# Fitting a helical minibinder to a polysaccharide export protein

The site posed a problem of mixed chemistry. Leucine, isoleucine and phenylalanine side chains lay among acidic groups, an arginine and exposed loop backbone, so a binder had to cover an apolar surface while accommodating the charges around it. The target was a bacterial polysaccharide biosynthesis/export family protein, possibly a single domain of it, and the binder was a helical protein of 66 residues. Every structure and every effect on binding described here came from computation, not from measurement.

Target sequence: MTDLIRVSVWRNPELSVEVPVRSDGMVSVPLIDDVYAAGLTPPELKEVVTRELSEFVTAPDVTIIVLQMNSRFISVIGEVRRENRISLTQDLRVLEAIALAGGFTTFADKGDVRVVRRQSDGSETTYEFDYNAYVRGRAAGTNMVLQPGDTIIVPE

Starting binder: SLMDYKKELEREMEQAKSKEEVRELAKKQARLMAKYARKHGLEEENREVLKQMLALKRRFLRRLSQ

Computed backbone of the complex, before any changes:
């Protein structure tokens, strides 16, 4: 799934558009074409689009509205009651995500939970969460805050 | 005039061989139109001409997709 944004240019409806943020991180804006939007906040994207439109429109008045935040999911797969994609509306930690997935099954290896995170260079980092240690007051830091795109794997 | 820029763009787009060429011609022409409009106080009029230019761009991009 992809985020959907509205680029609204005051008094220029022909330049205003609702578009997804593509998998390459770009949004397609009329006239100025592809603009790199991944990792930018709405105010930052507003500044970029305003700057690029200034060659073509005097004093453009740009508003960026996030219509749908589809890229703000994490996935929980494996030995949980409900394998699922969970929306990150607020900070969410590993154990909370597992609880939202209905908790561990009886076949889960609770000591070998993994969080796979894609880095900016395209590599993947695997973090370990040991539930058994955590409930005994150990390894508290391994109940880490999740980021969009993280995959929690609960092995058998 | 602003209409002269639109006519020249259409002429150039007839000879364009790729979608990228159409996109670059539209940018080039829109840039020139904006500069002219700013110099002559025609910013409001330029909005309508820009709208027509974008419609033209869309037509030629569609033609190249066929």
């Amino acid at each position: 799934m992809t985020d959907l944004i509205r680029v609204s240019v005051w008094r220029n409806p022909e330049l205003s558009v609702e578009v997804p943020v593509r998998s390459d991180g770009m949004v397609s804006v009329p006239l100025i074409d592809d603009v790199y939007a991944a990792g930018l906040t709405p105010p930052e994207l507003k500044e970029v689009v305003t700057r690029e439109l200034s060659e073509f429109v005097t004093a453009p008045d740009v508003t960026i509205i996030v219509l749908q935040m589809n890229s703000r999911f994490i996935s929980v797969i494996g030995e949980v009651r409900r394998e699922n994609r969970i929306s990150l509306t607020q900070d969410l930690r590993v154990l909370e995500a597992i609880a939202l997935a209905g908790g561990f099954t009886t076949f889960a290896d609770k000591g070998d939970v993994r969080v796979v995170r894609r880095q900016s260079d395209g590599s993947e980092t695997t973090y370990e969460f040991d539930y058994n240690a955590y409930v005994r007051g150990r390894a508290a830091g391994t109940n880490m805050v999740l980021q969009p795109g993280d995959t929690i794997i609960v092995p058998e | 005039s602003l209409m002269d820029y639109k006519k020249e763009l259409e002429r150039e787009m007839e000879q364009a061989k790729s979608k990228e060429e159409v996109r670059e011609l539209a940018k080039k022409q829109a840039r020139l139109m904006a500069k002219y409009a700013r110099k002559h106080g025609l910013e409001e009029e330029n909005r309508e001409v820009l709208k027509q230019m974008l419609a033209l761009k869309r037509r030629f991009l569609r033609r190249l997709s066929q």

On the target, E14, L15, S54, E55 and F56 lay in helices, while R11, N12, P30, L31, I32, D33, V57 and T58 lay in loops. The binder faced them with its helices 2 and 3. Each variant was made from the best design so far, called the template, and compared with it. All substitutions were in the binder.

## Helices 2 and 3 across the site

The variant R23->A/K57->I was a poorer predicted binder than the starting design. Binder R23, in helix 2, had rested against target D33, and binder K57, in helix 3, had formed a salt bridge with the same aspartate. The variant could not be placed on the target with confidence, so its own contacts were unknown. Withdrawing positive charge from around the carboxylate was a plausible cause, though the loss could not be assigned to either substitution.

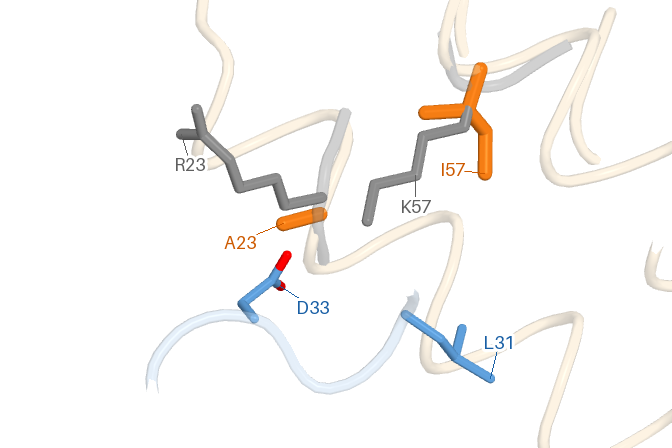
R23->A/K57->I laid onto the template's pose near target L31 and D33, with old side chains gray, new ones orange and target residues blue. Dashes in these pictures mark polar contacts in a single prediction; some don't hold up in repeat predictions, and the text doesn't count them.

R38->H/L54->N was far inferior by the score. In the template, R38 of helix 2 hydrogen-bonded to target T58 and the backbone of target S54, while L54 of helix 3 lay against target E14 and L31. Histidine has less reach than arginine, and asparagine puts a polar amide where leucine offered hydrocarbon. Either might have explained why no reliable pose emerged.

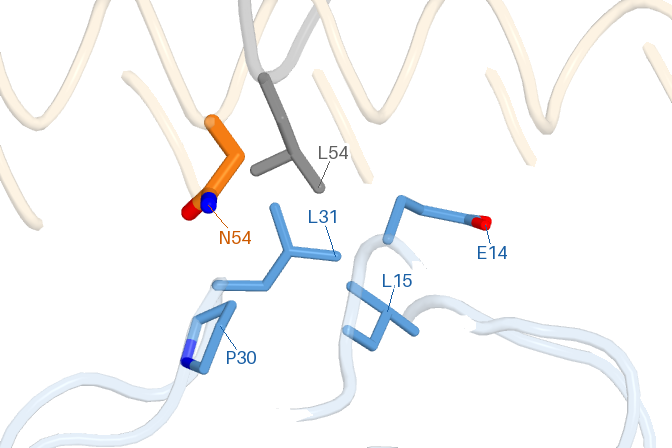
Binder L54->N beside target E14, L15, P30 and L31.

Combining R23->F/L54->K was predicted to be severely damaging. The arginine beside target D33 became an uncharged ring, and the leucine on target L31 became a charged side chain. Lysine might in principle have paired with target E14, but shielding its charge against a leucine would be costly. With no dependable model of the complex, this remained an inference.

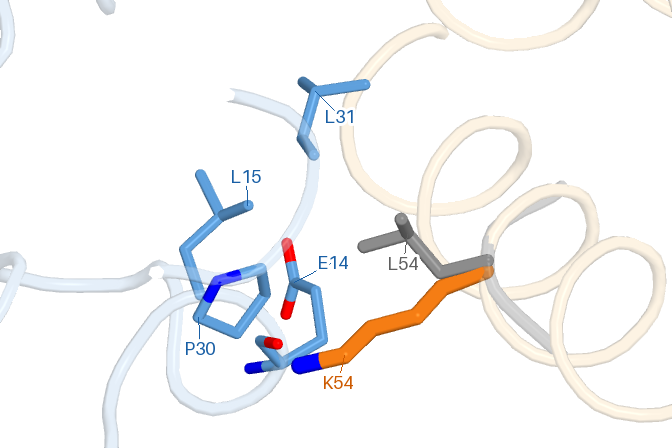
Binder L54->K overlaid on the template's pose, with target E14, L15, P30 and L31.

L54->A alone gave a much poorer predicted binder. Alanine suits a helix and adds no polar group, but it lacks the atoms with which leucine reached target E14 and L31. This single truncation left the binding mode uncertain, suggesting that the packing of binder L54 was itself needed to seat the binder.

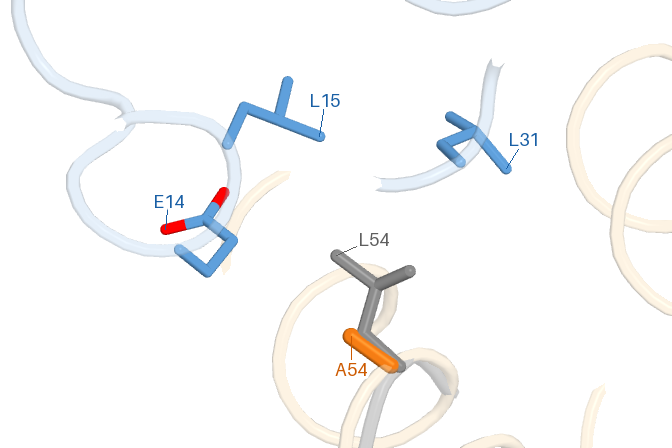
Binder L54->A superimposed on the template's pose near target E14, L15 and L31.

With R31->E/R47->I, the design was far inferior by the score. Binder R31, in helix 2, had made a salt bridge with target E55 and leaned on target F56, so glutamate would have turned an attraction into a repulsion. Binder R47, in helix 3, had packed against target R11 despite their like charges. Whatever relief isoleucine offered there, the pair of substitutions yielded no trustworthy pose.

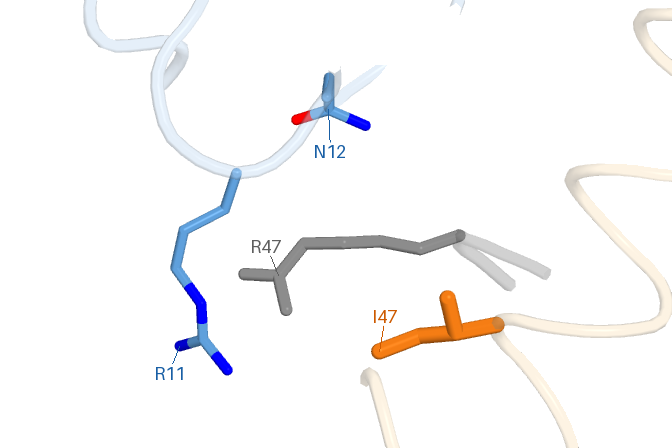
Binder R47->I placed on the template's pose beside target R11 and N12.

## Around target F56 and L31

N46->E, in helix 3, was predicted to be tolerated, ranking about level with the template. The asparagine had only grazed target F56, whereas the longer glutamate hydrogen-bonded to target T58, including its backbone. The new bonds brought no net advantage, perhaps because they merely replaced bonds to water. The starting design remained the template.

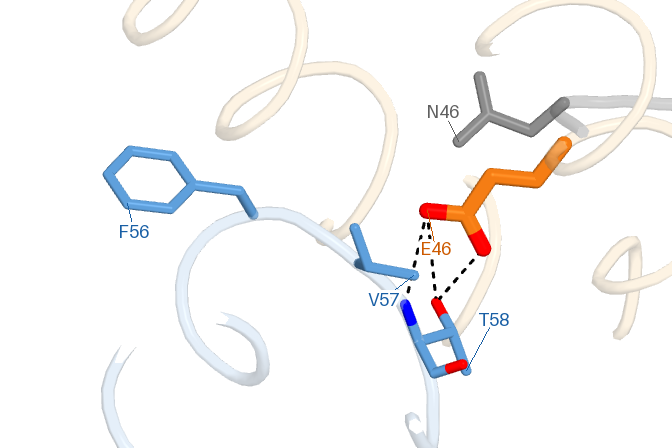
Binder N46->E next to target F56, V57 and T58.

R31->E/L54->I produced a far poorer predicted binder, and its position on the target was unresolved. The charge facing target E55 was again reversed, and the leucine against target E14 and L31 became its isomer. Isoleucine is equally apolar, but it branches closer to the backbone and favors helices less. The contribution of its shape could not be separated from that of the charge reversal.

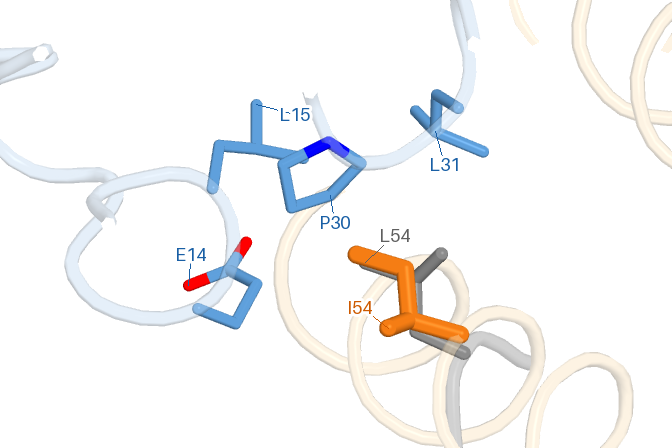
Binder L54->I with target E14, L15, P30 and L31.

The pair R31->N/L50->F was predicted to be highly damaging. Asparagine could supply neither the charge that binder R31 presented to target E55 nor its long stem against target F56. Binder L50, in helix 3, had made only light contact with target E14, L15, L31 and V57, yet a rigid ring may not have fitted among them. No convincing pose was available to distinguish these explanations.

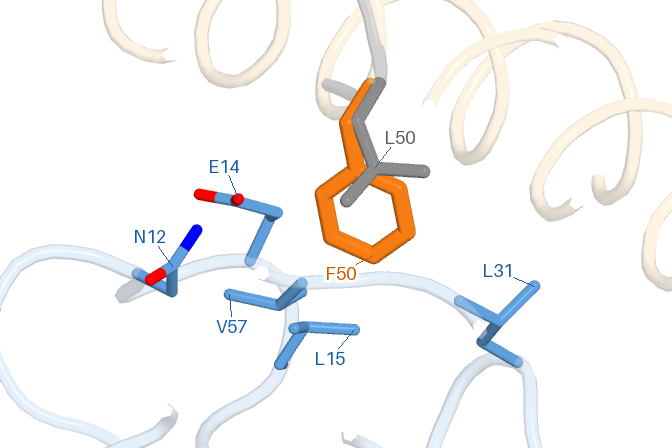
Binder L50->F laid over the template's pose among target N12, E14, L15, L31 and V57.

A26->Y, in helix 2, was far inferior by the score. The alanine had just brushed target L31, and with tyrosine the complex could no longer be modelled confidently. The ring may have been too bulky for the available space, or its hydroxyl may have lacked a partner in apolar surroundings.

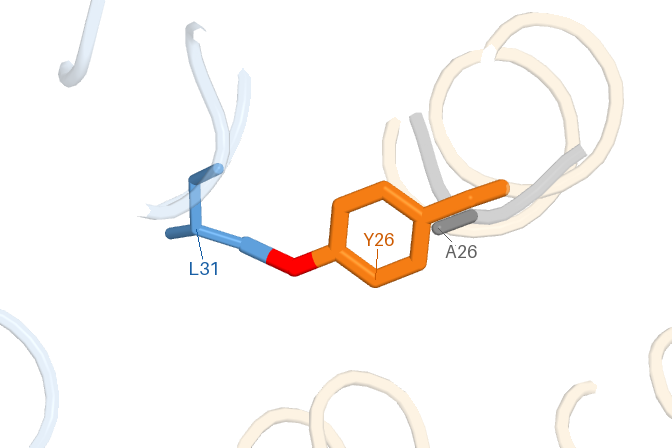
Binder A26->Y facing target L31.

On its own, R31->D made a much poorer predicted binder, again without a credible pose. A short, acidic side chain replaced the arginine that had paired with target E55 and covered part of target F56. This isolated position 31 as sensitive. The earlier glutamate and asparagine variants were consistent with a need for length and positive charge together, although each had carried another substitution.

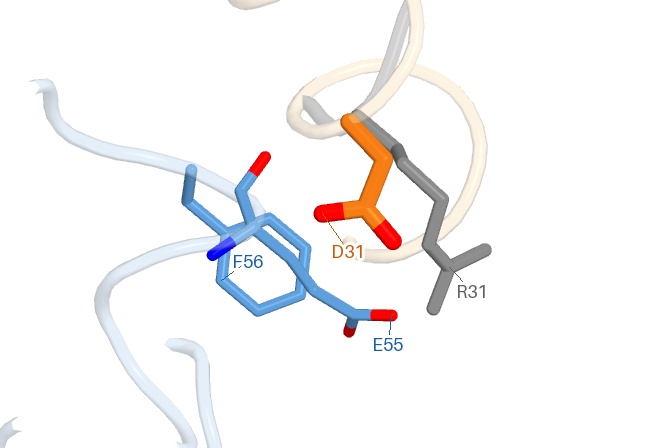
Binder R31->D set on the template's pose opposite target E55 and F56.

## The face toward target R11, E14 and L31

The prediction for E44->W/L54->K was that it would be severely damaging. Tryptophan removed the carboxylate with which binder E44, in helix 3, had formed a salt bridge to target R11, and lysine again displaced the leucine on target E14 and L31. The pose became unreliable. Because losing L54 had been enough to do that before, little could be concluded about position 44.

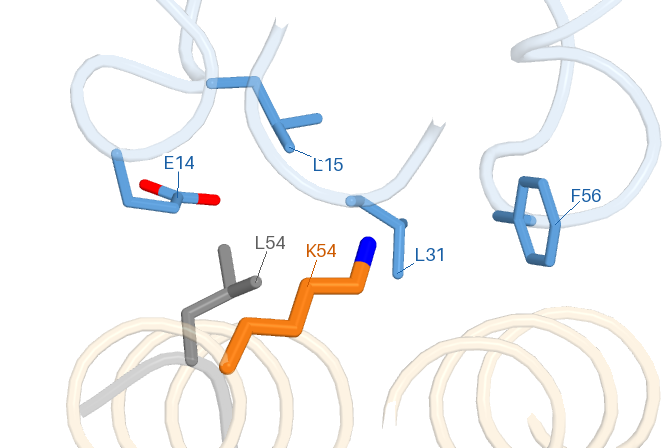
Binder L54->K overlaid on the template's pose, with target E14, L15, L31 and F56.

R47->E was about equivalent to the template by the score. It removed the like-charge pairing with target R11 but also the packing against it, and the glutamate only skimmed target R11, N12 and V57. Elsewhere, binder E44 lost its salt bridge to target R11, and binder E24 came close to the similarly charged target D33. These costs may have cancelled the electrostatic relief, and the substitution was not kept.

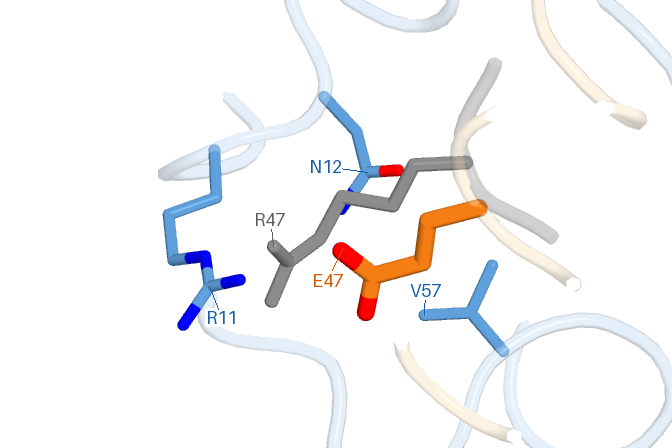
Binder R47->E near target R11, N12 and V57.

A26->L gave a better predicted binder. Where alanine had scarcely reached target L31, leucine packed against it. Set beside the tyrosine result, this suggested room at position 26 for a medium-sized aliphatic group but not for a large ring with a polar tip. The variant became the new template.

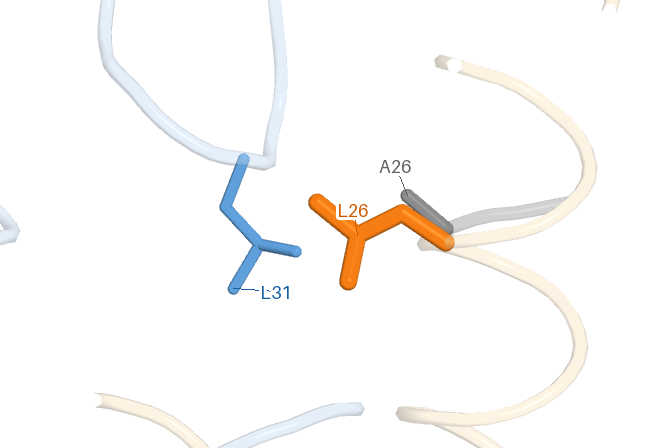
Binder A26->L facing target L31.

E14->K, in the binder's helix 1, was predicted to be neutral. Neither side chain at this position made a lasting contact with the target. Binder K27 picked up packing against target D33 in this model, but the ranking stayed about the same, and the template kept its glutamate.

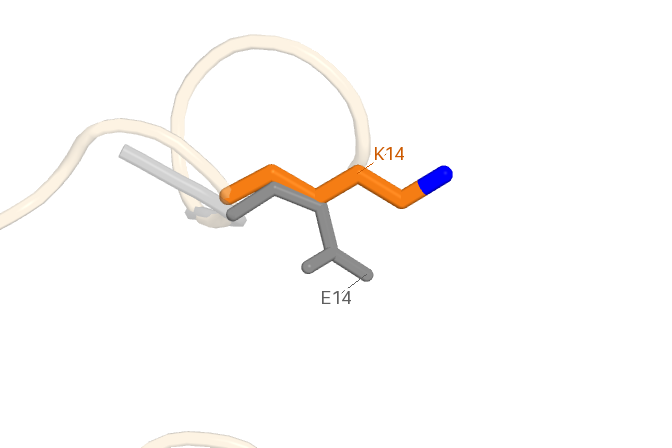
Binder E14->K, with no target residue close enough to be drawn.

## Helix 3 between target E14 and T58

K51->A/A55->R was superior to the template by the score. Binder K51 had packed against target E14, and alanine preserved that contact. Binder A55 had made no persistent contact, whereas arginine lay along target E14 and formed a salt bridge with it. Binder R47 also gained a hydrogen bond to the backbone of target R11. The new ion pair was an appealing explanation, but neither substitution was tested alone. Both joined L26 in the template.

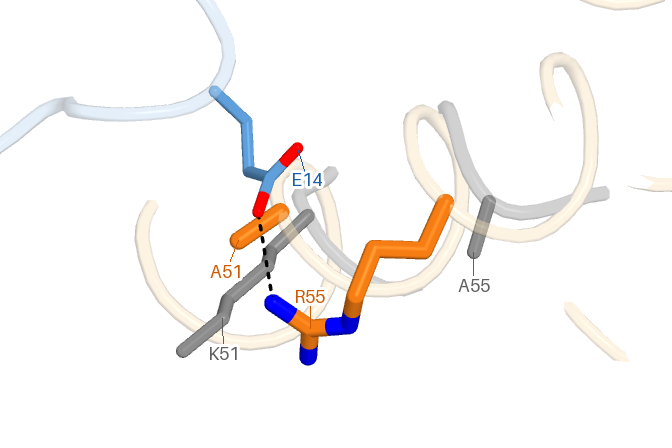
Binder K51->A/A55->R beside target E14.

R55->D was a poorer predicted binder than this template. The packing and salt bridge with target E14 gave way to a close approach of negative charges. Binder E43 also lost its contact with target T58, and a salt bridge gained between binder K57 and target D33 did not make up the difference. The result supported a preference for base over acid at position 55, without showing how much arginine had added over alanine.

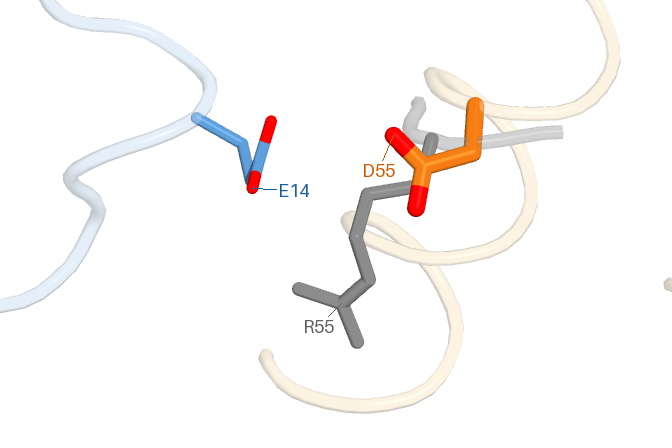
Binder R55->D opposite target E14.

In helix 3, E43->Y was predicted to be damaging. Tyrosine packed against target T58 just as glutamate had, so the local contact did not explain the decline. The losses lay elsewhere: binder K27 no longer packed on target I32, binder A51 on target E14, or binder L54 on target L31. The ring may have shifted the binder enough to loosen these distant contacts.

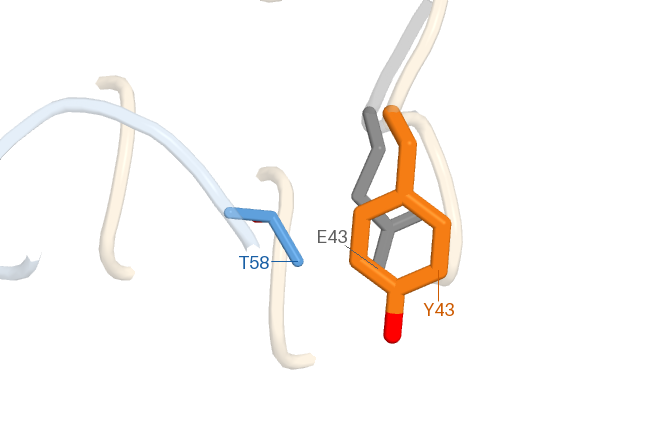
Binder E43->Y against target T58.

N46->Y/L54->I was far inferior by the score. Tyrosine kept the hydrogen bond that N46 made to the backbone of target F56 in this template, and added packing on that residue. Isoleucine still touched target E14 and L15 but, unlike leucine, missed target L31. Binder R23 gained contact with target D33, while binder E43 left target T58 and binder R47 lost its bond to the backbone of target R11. The gap at target L31 agreed with the other position 54 variants, although the tyrosine may have shared responsibility.

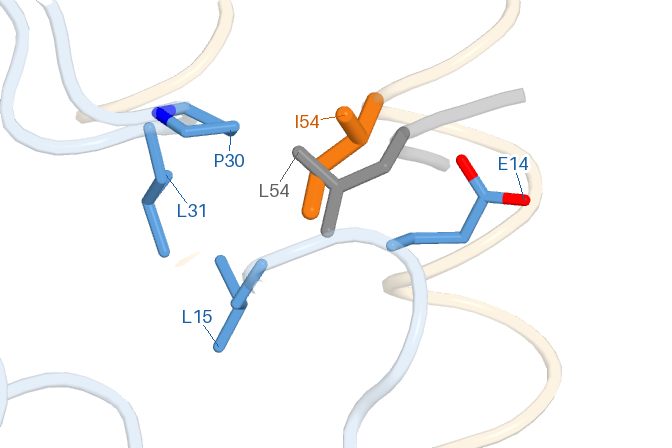
Binder L54->I among target E14, L15, P30 and L31.

## The interface as a whole

The best design carried A26->L/K51->A/A55->R. It was a far better predicted binder than the starting design, and its interface was modelled with confidence.

Final binder: SLMDYKKELEREMEQAKSKEEVRELLKKQARLMAKYARKHGLEEENREVLAQMLRLKRRFLRRLSQ

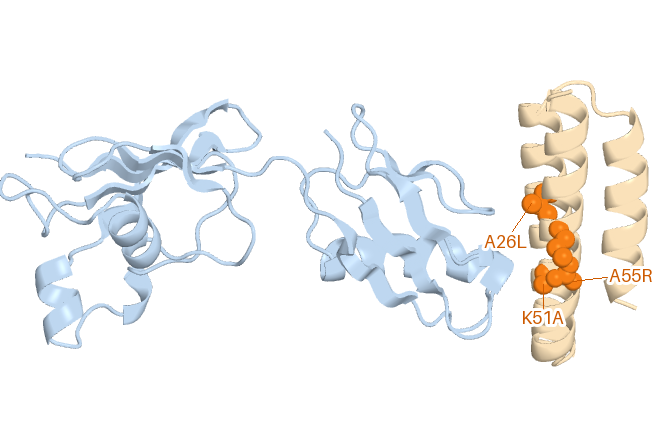
The whole final complex, with the target pale blue, the binder pale orange and the side chains that differ from the start as orange spheres.

The predictions favored an aliphatic center. Binder L26, L50 and L54 covered target L31, with L54 also reaching target E14 and L15, while binder A30 and A34 sat against target F56. Single substitutions supported leucine at both 26 and 54. Every variant that replaced L54 fell far behind, as did the one with tyrosine at 26.

Around this center, the models favored long basic side chains opposite the target's acids. Binder R31 paired with target E55 while packing on target F56, binder K27 paired with target D33 while packing on target I32 and F56, and binder R55 and R58 engaged target E14. Binder E44 answered target R11, and binder R38, N46 and R47 hydrogen-bonded to the target backbone at S54, F56 and R11, respectively. Positions 46 and 47 each tolerated glutamate in the starting design, without predicted gain.

The changes to avoid, on these predictions, were acids at binder positions 31 and 55, loss of the leucine at 54, and tyrosine at 26 or 43. Added contacts were not sufficient in themselves. The favored designs extended apolar packing or complemented a target charge while keeping the hold on target L31 and F56.